Interviewer: A phenylalanine on one of the target's helices offers the binder both its ring and its backbone. The target is ribonuclease P protein component 2 from Candidatus Aenigmatarchaeota archaeon, and the binder is a nanobody, numbered sequentially along its chain.

Target: MRLKILLPSLRERKRYILFKIISEEPINYTSFKELVNSTILKFYGELTFGKFGFKFLDERWNEKEQIGVVKCNHKFVPNIILAFGLLQRIGDSRINVKILKVSGTIKSLLKNLRIKDKKLSDLR

Starting nanobody: EVQLVESGGGLVQPGRSLTLSCAASGFTVSNKLMTWYRQAPGKQRELVAFIGSLNTNYADSVKGRFTISRDNAKNSIYLQMNSLRPEDTALYYCAAYLLDSGDEPEVHTYWGQGTQVTVSS

In silico complex, binder last:
């Protein structure tokens, strides 16, 4: 029944963002989360941040690969990506956060990702 | 084709003002997340200001002196730079963060070529 289909602009949609922390030394996940939250609060303020629906999916954190997942409302994906792009250091360590994929579902987010055995030359 | 074209740079004395413009084509600037960045020789590119659908903000070094704004009718954003200092000397870039629609959206970041601002006595 077409009458049950909502226009995309009339409903909240979630997006998942797969990210990798690039650094010379592994970054502590808790410290990274604190930096991200403080950066978002500094740049967007509490009221705007409250609209992002932003959360880390801690169960998806891969310490070895330094890969994690966050979710947010679809309207604010660019804001989250900008915030990640502002991160250049944590303590004395230089970092860069690479956005690997954005998807509407976790299944699709992870479908084409081969975390193990993938050669660096195969990343494009 | 998405394009961003900056203009309004130049050589000015300390304490003076400039207005930078960023004209967009290939998308409408309304409610888009857009930024000004700057890069001085030998330094990393740094965020100067952003304008989003809900708010604006600035780097601490320019807060109170610079103002970002948007003109939807001209499909442009601006950076009003007041009380310019020698350390504001840099190549200034406009950027836009555009989200694809669909199930596997990507954010595409588009940059202009930059406009040079030089603050010297």
């Amino acid at each position: 029944m077409r009458l049950k289909i909502l226009l995309p602009s009339l409903r909240e949609r979630k997006r998942y963002i797969l990210f990798k922390i690039i650094s010379e030394e592994p970054i502590n996940y808790t410290s990274f989360k604190e930096l991200v939250n403080s950066t978002i609060l500094k740049f967007y303020g509490e009221l705007t941040f409250g609209k992002f629906g932003f959360k880390f999916l801690d169960e998806r954190w891969n310490e070895k690969e330094q890969i994690g997942v966050v979710k947010c409302n679809h309207k604010f994906v660019p804001n989250i990506i900008l915030a990640f792009g502002l991160l250049q250091r944590i303590g004395d360590s230089r970092i860069n956060v690479k956005i690997l994929k954005v998807s509407g579902t976790i299944k699709s987010l992870l479908k084409n990702l081969r975390i193990k055995d993938k050669k660096l030359s195969d990343l494009r | 084709e998405v394009q961003l074209v900056e203009s309004g740079g130049g050589l000015v004395q300390p304490g003076r003002s400039l207005t930078l413009s960023c004209a967009a084509s290939g998308f409408t600037v309304s409610n888009k997340l857009m930024t000004w960045y700057r890069q001085a020789p030998g330094k990393q590119r740094e965020l100067v200001a952003f304008i989003g659908s809900l708010n604006t903000n600035y780097a601490d070094s320019v807060k109170g002196r610079f103002t970002i704004s948007r003109d939807n009718a001209k499909n442009s954003i601006y950076l009003q730079m007041n009380s310019l200092r020698p350390e504001d000397t840099a190549l200034y870039y406009c950027a836009a963060y555009l989200l694809d629609s669909g199930d596997e959206p990507e954010v595409h970041t588009y940059w202009g070529q930059g406009t040079q601002v030089t603050v010297s006595s």

How do they meet?

Designer: Every structure and binding outcome here is computed, not measured. That phenylalanine, Phe43, and its neighbour Tyr44 meet the binder's CDR2 loop. Another target helix presents Pro78, Ile81 and Leu82 toward CDR1 and CDR3, and CDR3 also reaches a strand around target Val102. Each mutant is compared with the template, the best design so far.

Interviewer: Is there any binding penalty from asparagine 55 to tyrosine, leucine 99 to arginine and glycine 102 to glutamine?

Designer: Yes, a predicted penalty. Binder Asn55 hydrogen-bonds to the backbone of target Phe43 and Tyr44, while binder Leu99 rests against target Val77. The mutant has no reliable placement, and the blame cannot be divided.

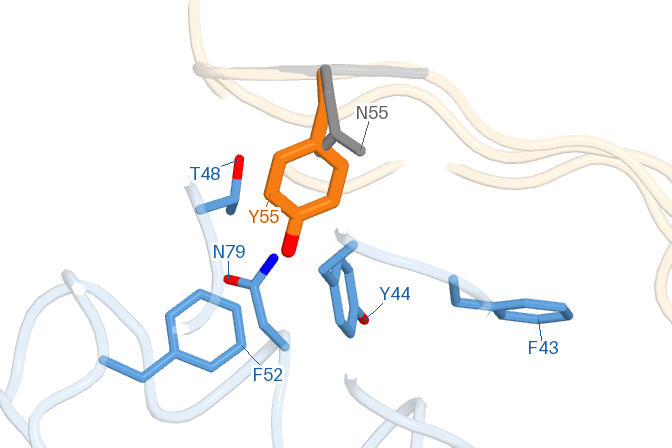
Asparagine 55 to tyrosine, overlaid on the template's pose near target Phe43 and Tyr44, with the old side chain gray, the new orange and target residues blue. Each close-up shows one of several predicted models, with close polar atoms joined by dashes; the description keeps to bonds found in a majority of the models.

Interviewer: With leucine 33 to isoleucine, leucine 54 to isoleucine and asparagine 55 to leucine, does the binder become less sticky?

Designer: Yes, far less sticky in the prediction. Binder Leu33 lies against target Pro78, Asn79 and Leu82, and binder Leu54 against target Thr48, Lys51 and Phe76. Isoleucine branches nearer the backbone and may fit poorly, while leucine cannot make asparagine's side-chain hydrogen bonds. The uncertain pose singles out no culprit.

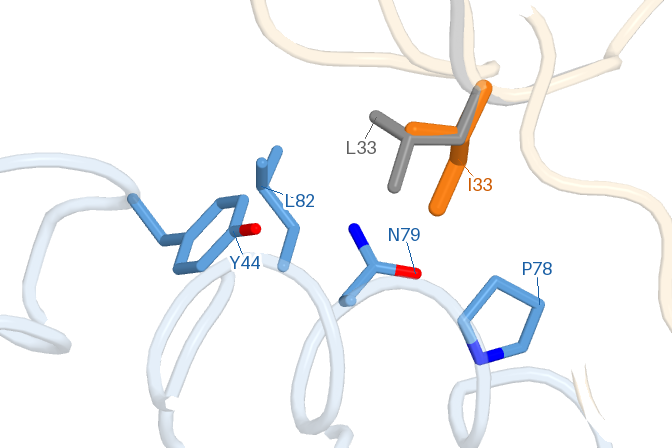
Leucine 33 to isoleucine, overlaid on the template's pose near target Pro78, Asn79 and Leu82.

Interviewer: Would tyrosine 97 to lysine help or hurt?

Designer: It is predicted to hurt badly. This CDR3 tyrosine leans on target Leu82, and with lysine no dependable complex emerges. Burying a charge against that greasy surface is probably costly.

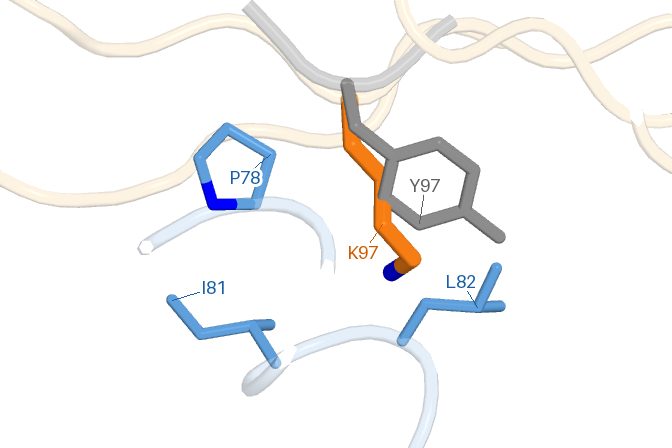
Tyrosine 97 to lysine, overlaid on the template's pose near target Pro78, Ile81 and Leu82.

Interviewer: Assume asparagine 55 to phenylalanine alone. Is binding predicted to drop?

Designer: Yes, steeply. Phenylalanine lacks the amide that bonds to the target backbone at Phe43 and Tyr44. Its rigid ring may also be hard to accommodate, though the pose is too uncertain to tell.

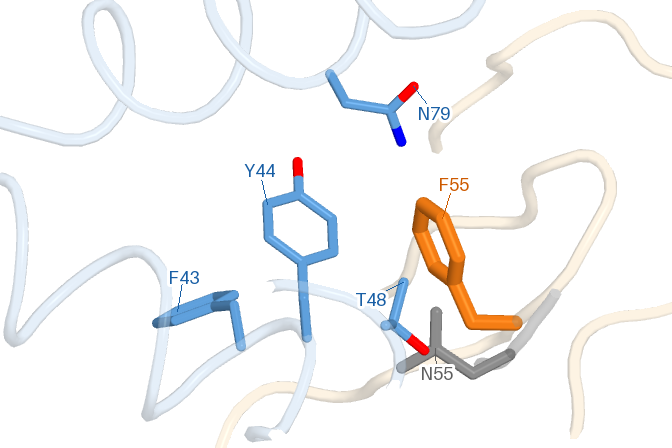
Asparagine 55 to phenylalanine beside target Phe43, Tyr44 and Thr48.

Interviewer: Is asparagine 55 to phenylalanine an improvement when joined by tyrosine 97 to phenylalanine and leucine 99 to methionine?

Designer: No, it is a large predicted step backward, without a trustworthy pose. The CDR3 substitutions keep hydrophobic groups where the template meets target Leu82 and Val77, but do not rescue phenylalanine 55. Their own effects remain unknown.

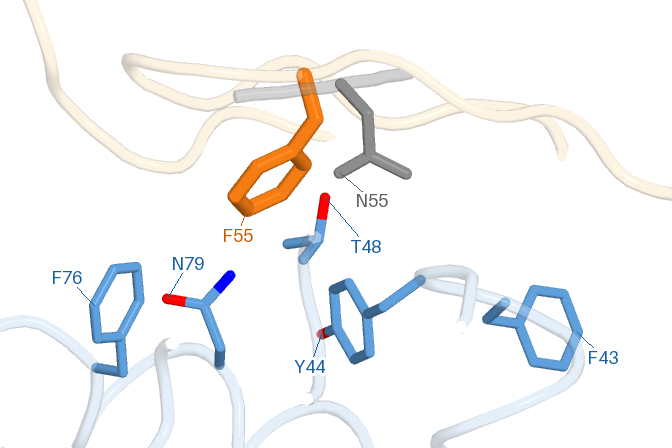
Asparagine 55 to phenylalanine among target Phe43, Tyr44, Phe76 and Asn79.

Interviewer: Following proline 105 to glycine, how does the binder compare with the template?

Designer: It is predicted to bind better, and becomes the template. Proline presses on target Val102, whereas glycine only grazes it and Arg15. Binder Arg45 gains a backbone hydrogen bond with target Gln88, and binder Val107 replaces Leu99 against target Val77. Binder Glu104 loses its salt bridge to target Lys101. Added flexibility may let CDR3 settle differently.

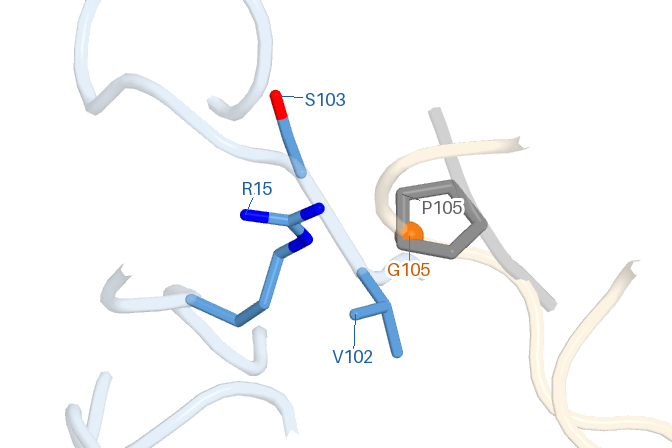
Proline 105 to glycine near target Arg15, Val102 and Ser103.

Interviewer: Any penalty from glutamate 104 to aspartate?

Designer: None is predicted, and no bonus either, so glutamate stays. It only brushes target Arg15, Ser103 and Gly104. Aspartate keeps the charge and forms a backbone-to-backbone hydrogen bond with target Ser103, apparently worth little here.

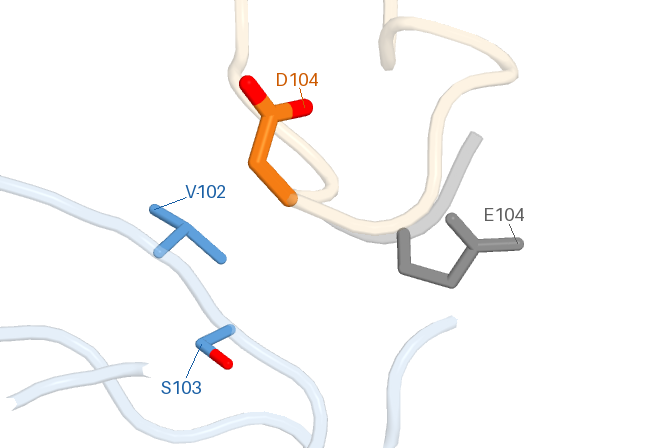
Glutamate 104 to aspartate near target Val102 and Ser103, with the template overlaid on the new pose.

Interviewer: Do asparagine 55 to histidine, asparagine 57 to proline and glycine 105 to serine make the binder less sticky?

Designer: Yes, predicted binding is much weaker. The template's asparagines hold the target backbone from Lys42 to Tyr44, while its glycine makes little contact. Proline cannot donate a hydrogen bond and may distort CDR2, but with combined substitutions and no settled pose, that is conjecture.

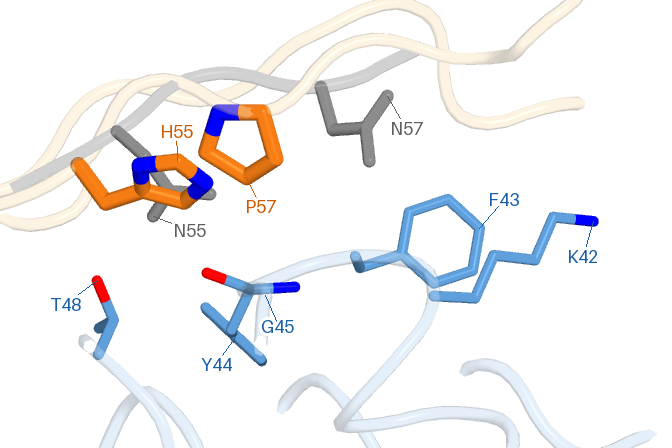
Asparagine 55 to histidine and asparagine 57 to proline beside target Lys42, Phe43 and Tyr44.

Interviewer: Does leucine 33 to phenylalanine help or hurt?

Designer: It hurts predicted binding greatly. This CDR1 leucine nestles against target Pro78, Asn79 and Leu82, and the mutant cannot be placed with confidence. Both side chains are hydrophobic, so size or shape is the likely problem.

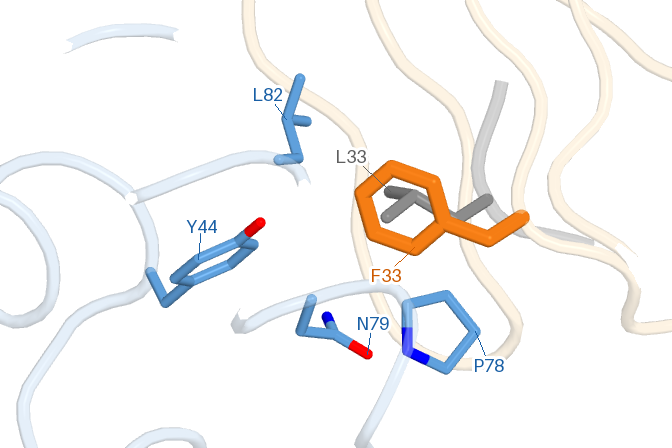
Leucine 33 to phenylalanine among target Tyr44, Pro78, Asn79 and Leu82.

Interviewer: Suppose asparagine 55 to glycine, leucine 99 to tryptophan and valine 107 to leucine come together. Does binding drop?

Designer: Yes, it is predicted to drop. Tryptophan covers target Val77 and Val102, where leucine made only light contact nearby, and binder Asp103 gains a salt bridge to target Arg15. However, position 107 keeps target Ile81 while losing Val77 and Pro78, and glycine gives up asparagine's hydrogen bonds. The losses seem to outweigh the gains.

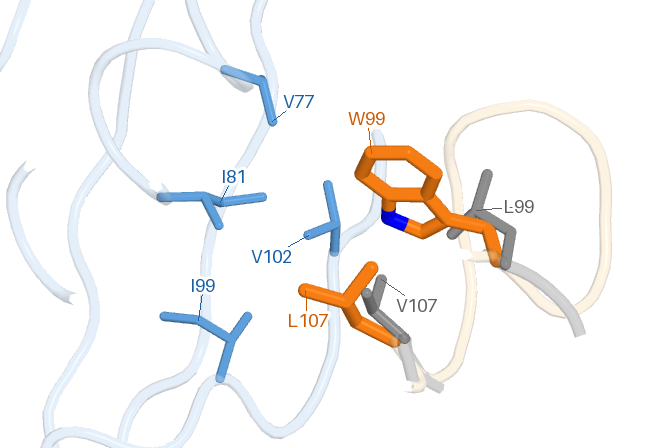
Valine 107 to leucine and leucine 99 to tryptophan near target Val77, Ile81 and Val102, with the template overlaid on the new pose.

Interviewer: Is glutamate 104 to arginine an improvement?

Designer: No, it is predicted to be on par, so the template stands. Arginine merely skims the target strand, much as glutamate does, and binder Arg45 loses its bond to target Gln88. Tolerating a reversed charge suggests this side chain contributes little in this template.

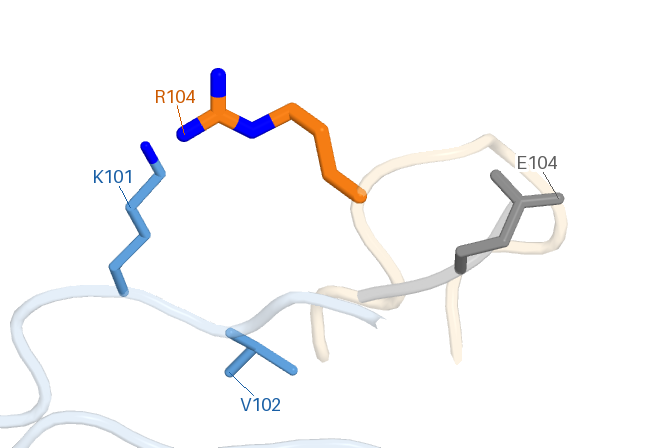
Glutamate 104 to arginine near target Lys101 and Val102, with the template overlaid on the new pose.

Interviewer: How does asparagine 55 to leucine compare on its own?

Designer: It is predicted to bind comparably, and is not kept. Leucine trades the hydrogen bonds for packing against target Tyr44, Thr48, Phe52 and Asn79. The binder shifts, shedding some CDR1 and CDR2 contacts while its Asp103 and Glu104 form salt bridges with target Arg15. Other contacts can apparently compensate for the amide.

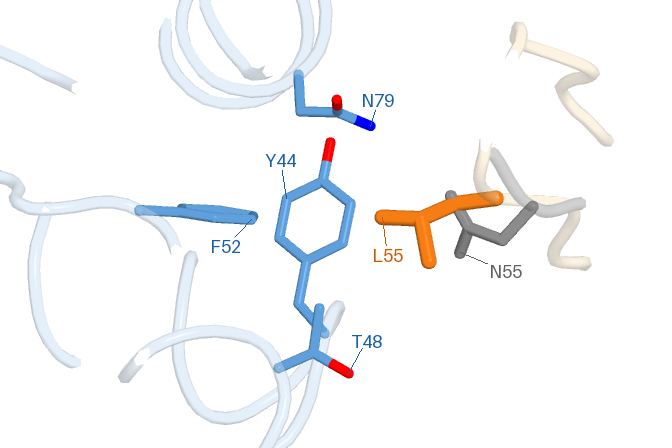
Asparagine 55 to leucine near target Tyr44, Thr48, Phe52 and Asn79, with the template overlaid on the new pose.

Interviewer: Does tyrosine 97 to isoleucine carry a penalty?

Designer: No, it brings a predicted bonus and becomes the template. Isoleucine keeps tyrosine's contacts with target Pro78 and Leu82 and adds Ile81, so a compact, branched hydrocarbon seems to suit this helix. CDR3 also gains backbone hydrogen bonds with target Arg15 and Gly104. Binder Leu99 regains target Val77, while binder Val107 loses some packing and the bond to target Gln88 disappears.

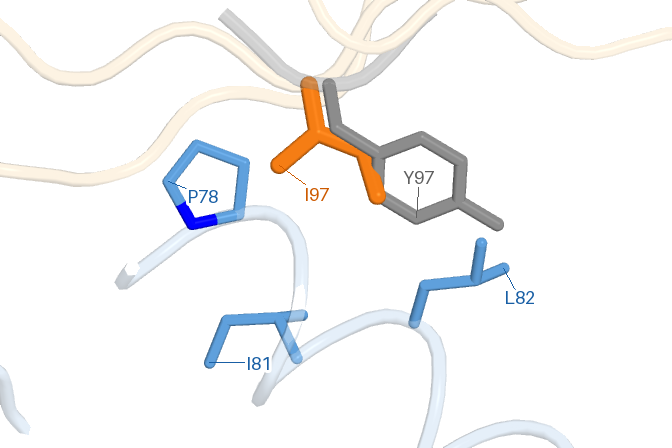
Tyrosine 97 to isoleucine beside target Pro78, Ile81 and Leu82.

Interviewer: With phenylalanine 50 to leucine, glutamate 104 to aspartate and glycine 105 to proline, is the binder less sticky?

Designer: No, it is predicted to be stickier, and all three enter the template. Leucine retains target Phe43 and Tyr44 but releases Leu82. Glutamate, which in the outgoing template pairs with target Lys101 and bonds to Ser108, gives way to aspartate bonding with target Ser103 and Ser108. Proline restores packing against target Val102. No substitution earns the credit alone, and since removing proline helps earlier, its value may depend on its neighbours.

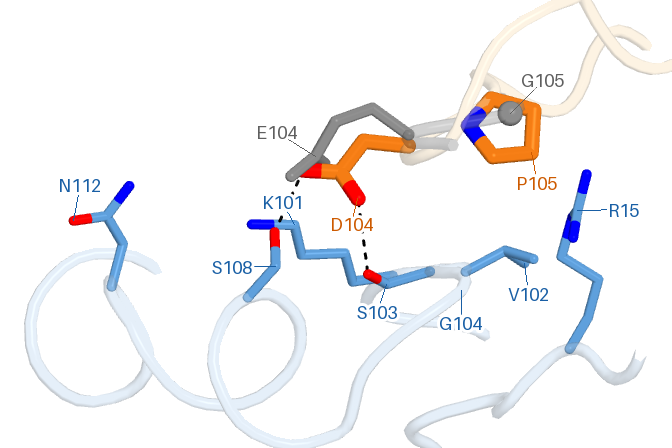
Glutamate 104 to aspartate and glycine 105 to proline near target Lys101, Val102, Ser103 and Ser108.

Interviewer: Would leucine 50 to serine, isoleucine 97 to valine and leucine 99 to isoleucine help or hurt?

Designer: They are expected to hurt severely. The template's residues cover target Phe43 and Tyr44, plus Val77, Pro78, Ile81 and Leu82. Serine is small and polar, valine shorter and isoleucine differently branched, so packing may suffer on both helices, though no credible pose confirms it.

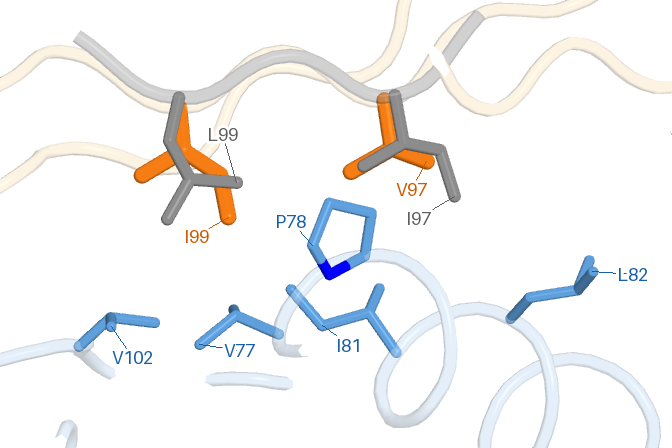
Leucine 99 to isoleucine and isoleucine 97 to valine near target Val77, Pro78, Ile81 and Leu82.

Interviewer: Which design ranks highest overall?

Designer: The one carrying phenylalanine 50 to leucine, tyrosine 97 to isoleucine and glutamate 104 to aspartate, with proline back at 105. Its predicted binding is far better than the starting design's, and its interface is confidently modelled.

Its sequence: EVQLVESGGGLVQPGRSLTLSCAASGFTVSNKLMTWYRQAPGKQRELVALIGSLNTNYADSVKGRFTISRDNAKNSIYLQMNSLRPEDTALYYCAAILLDSGDDPEVHTYWGQGTQVTVSS

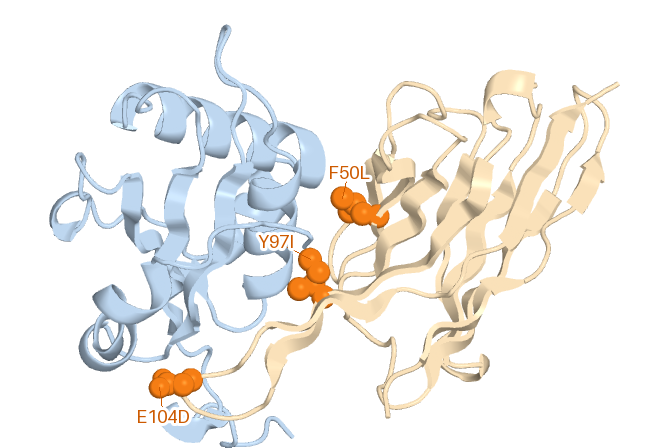
The final complex, with the target pale blue, the binder pale orange and side chains differing from the start as orange spheres.

Interviewer: What does this target want from a binder?

Designer: The predictions favor well-fitted aliphatic side chains: binder Leu33, Ile97, Leu99 and Val107 along the target helix from Val77 to Leu82, and binder Leu47 and Leu50 against target Phe43. They favor binder Asn55 and Asn57 bonding to the target backbone there, although leucine is tolerated at 55. Binder positions 104 and 105 are more forgiving, with aspartate and proline in the best combination. They argue against phenylalanine at binder positions 33 or 55, lysine at 97, and shrinking or reshaping several hydrophobic contacts at once.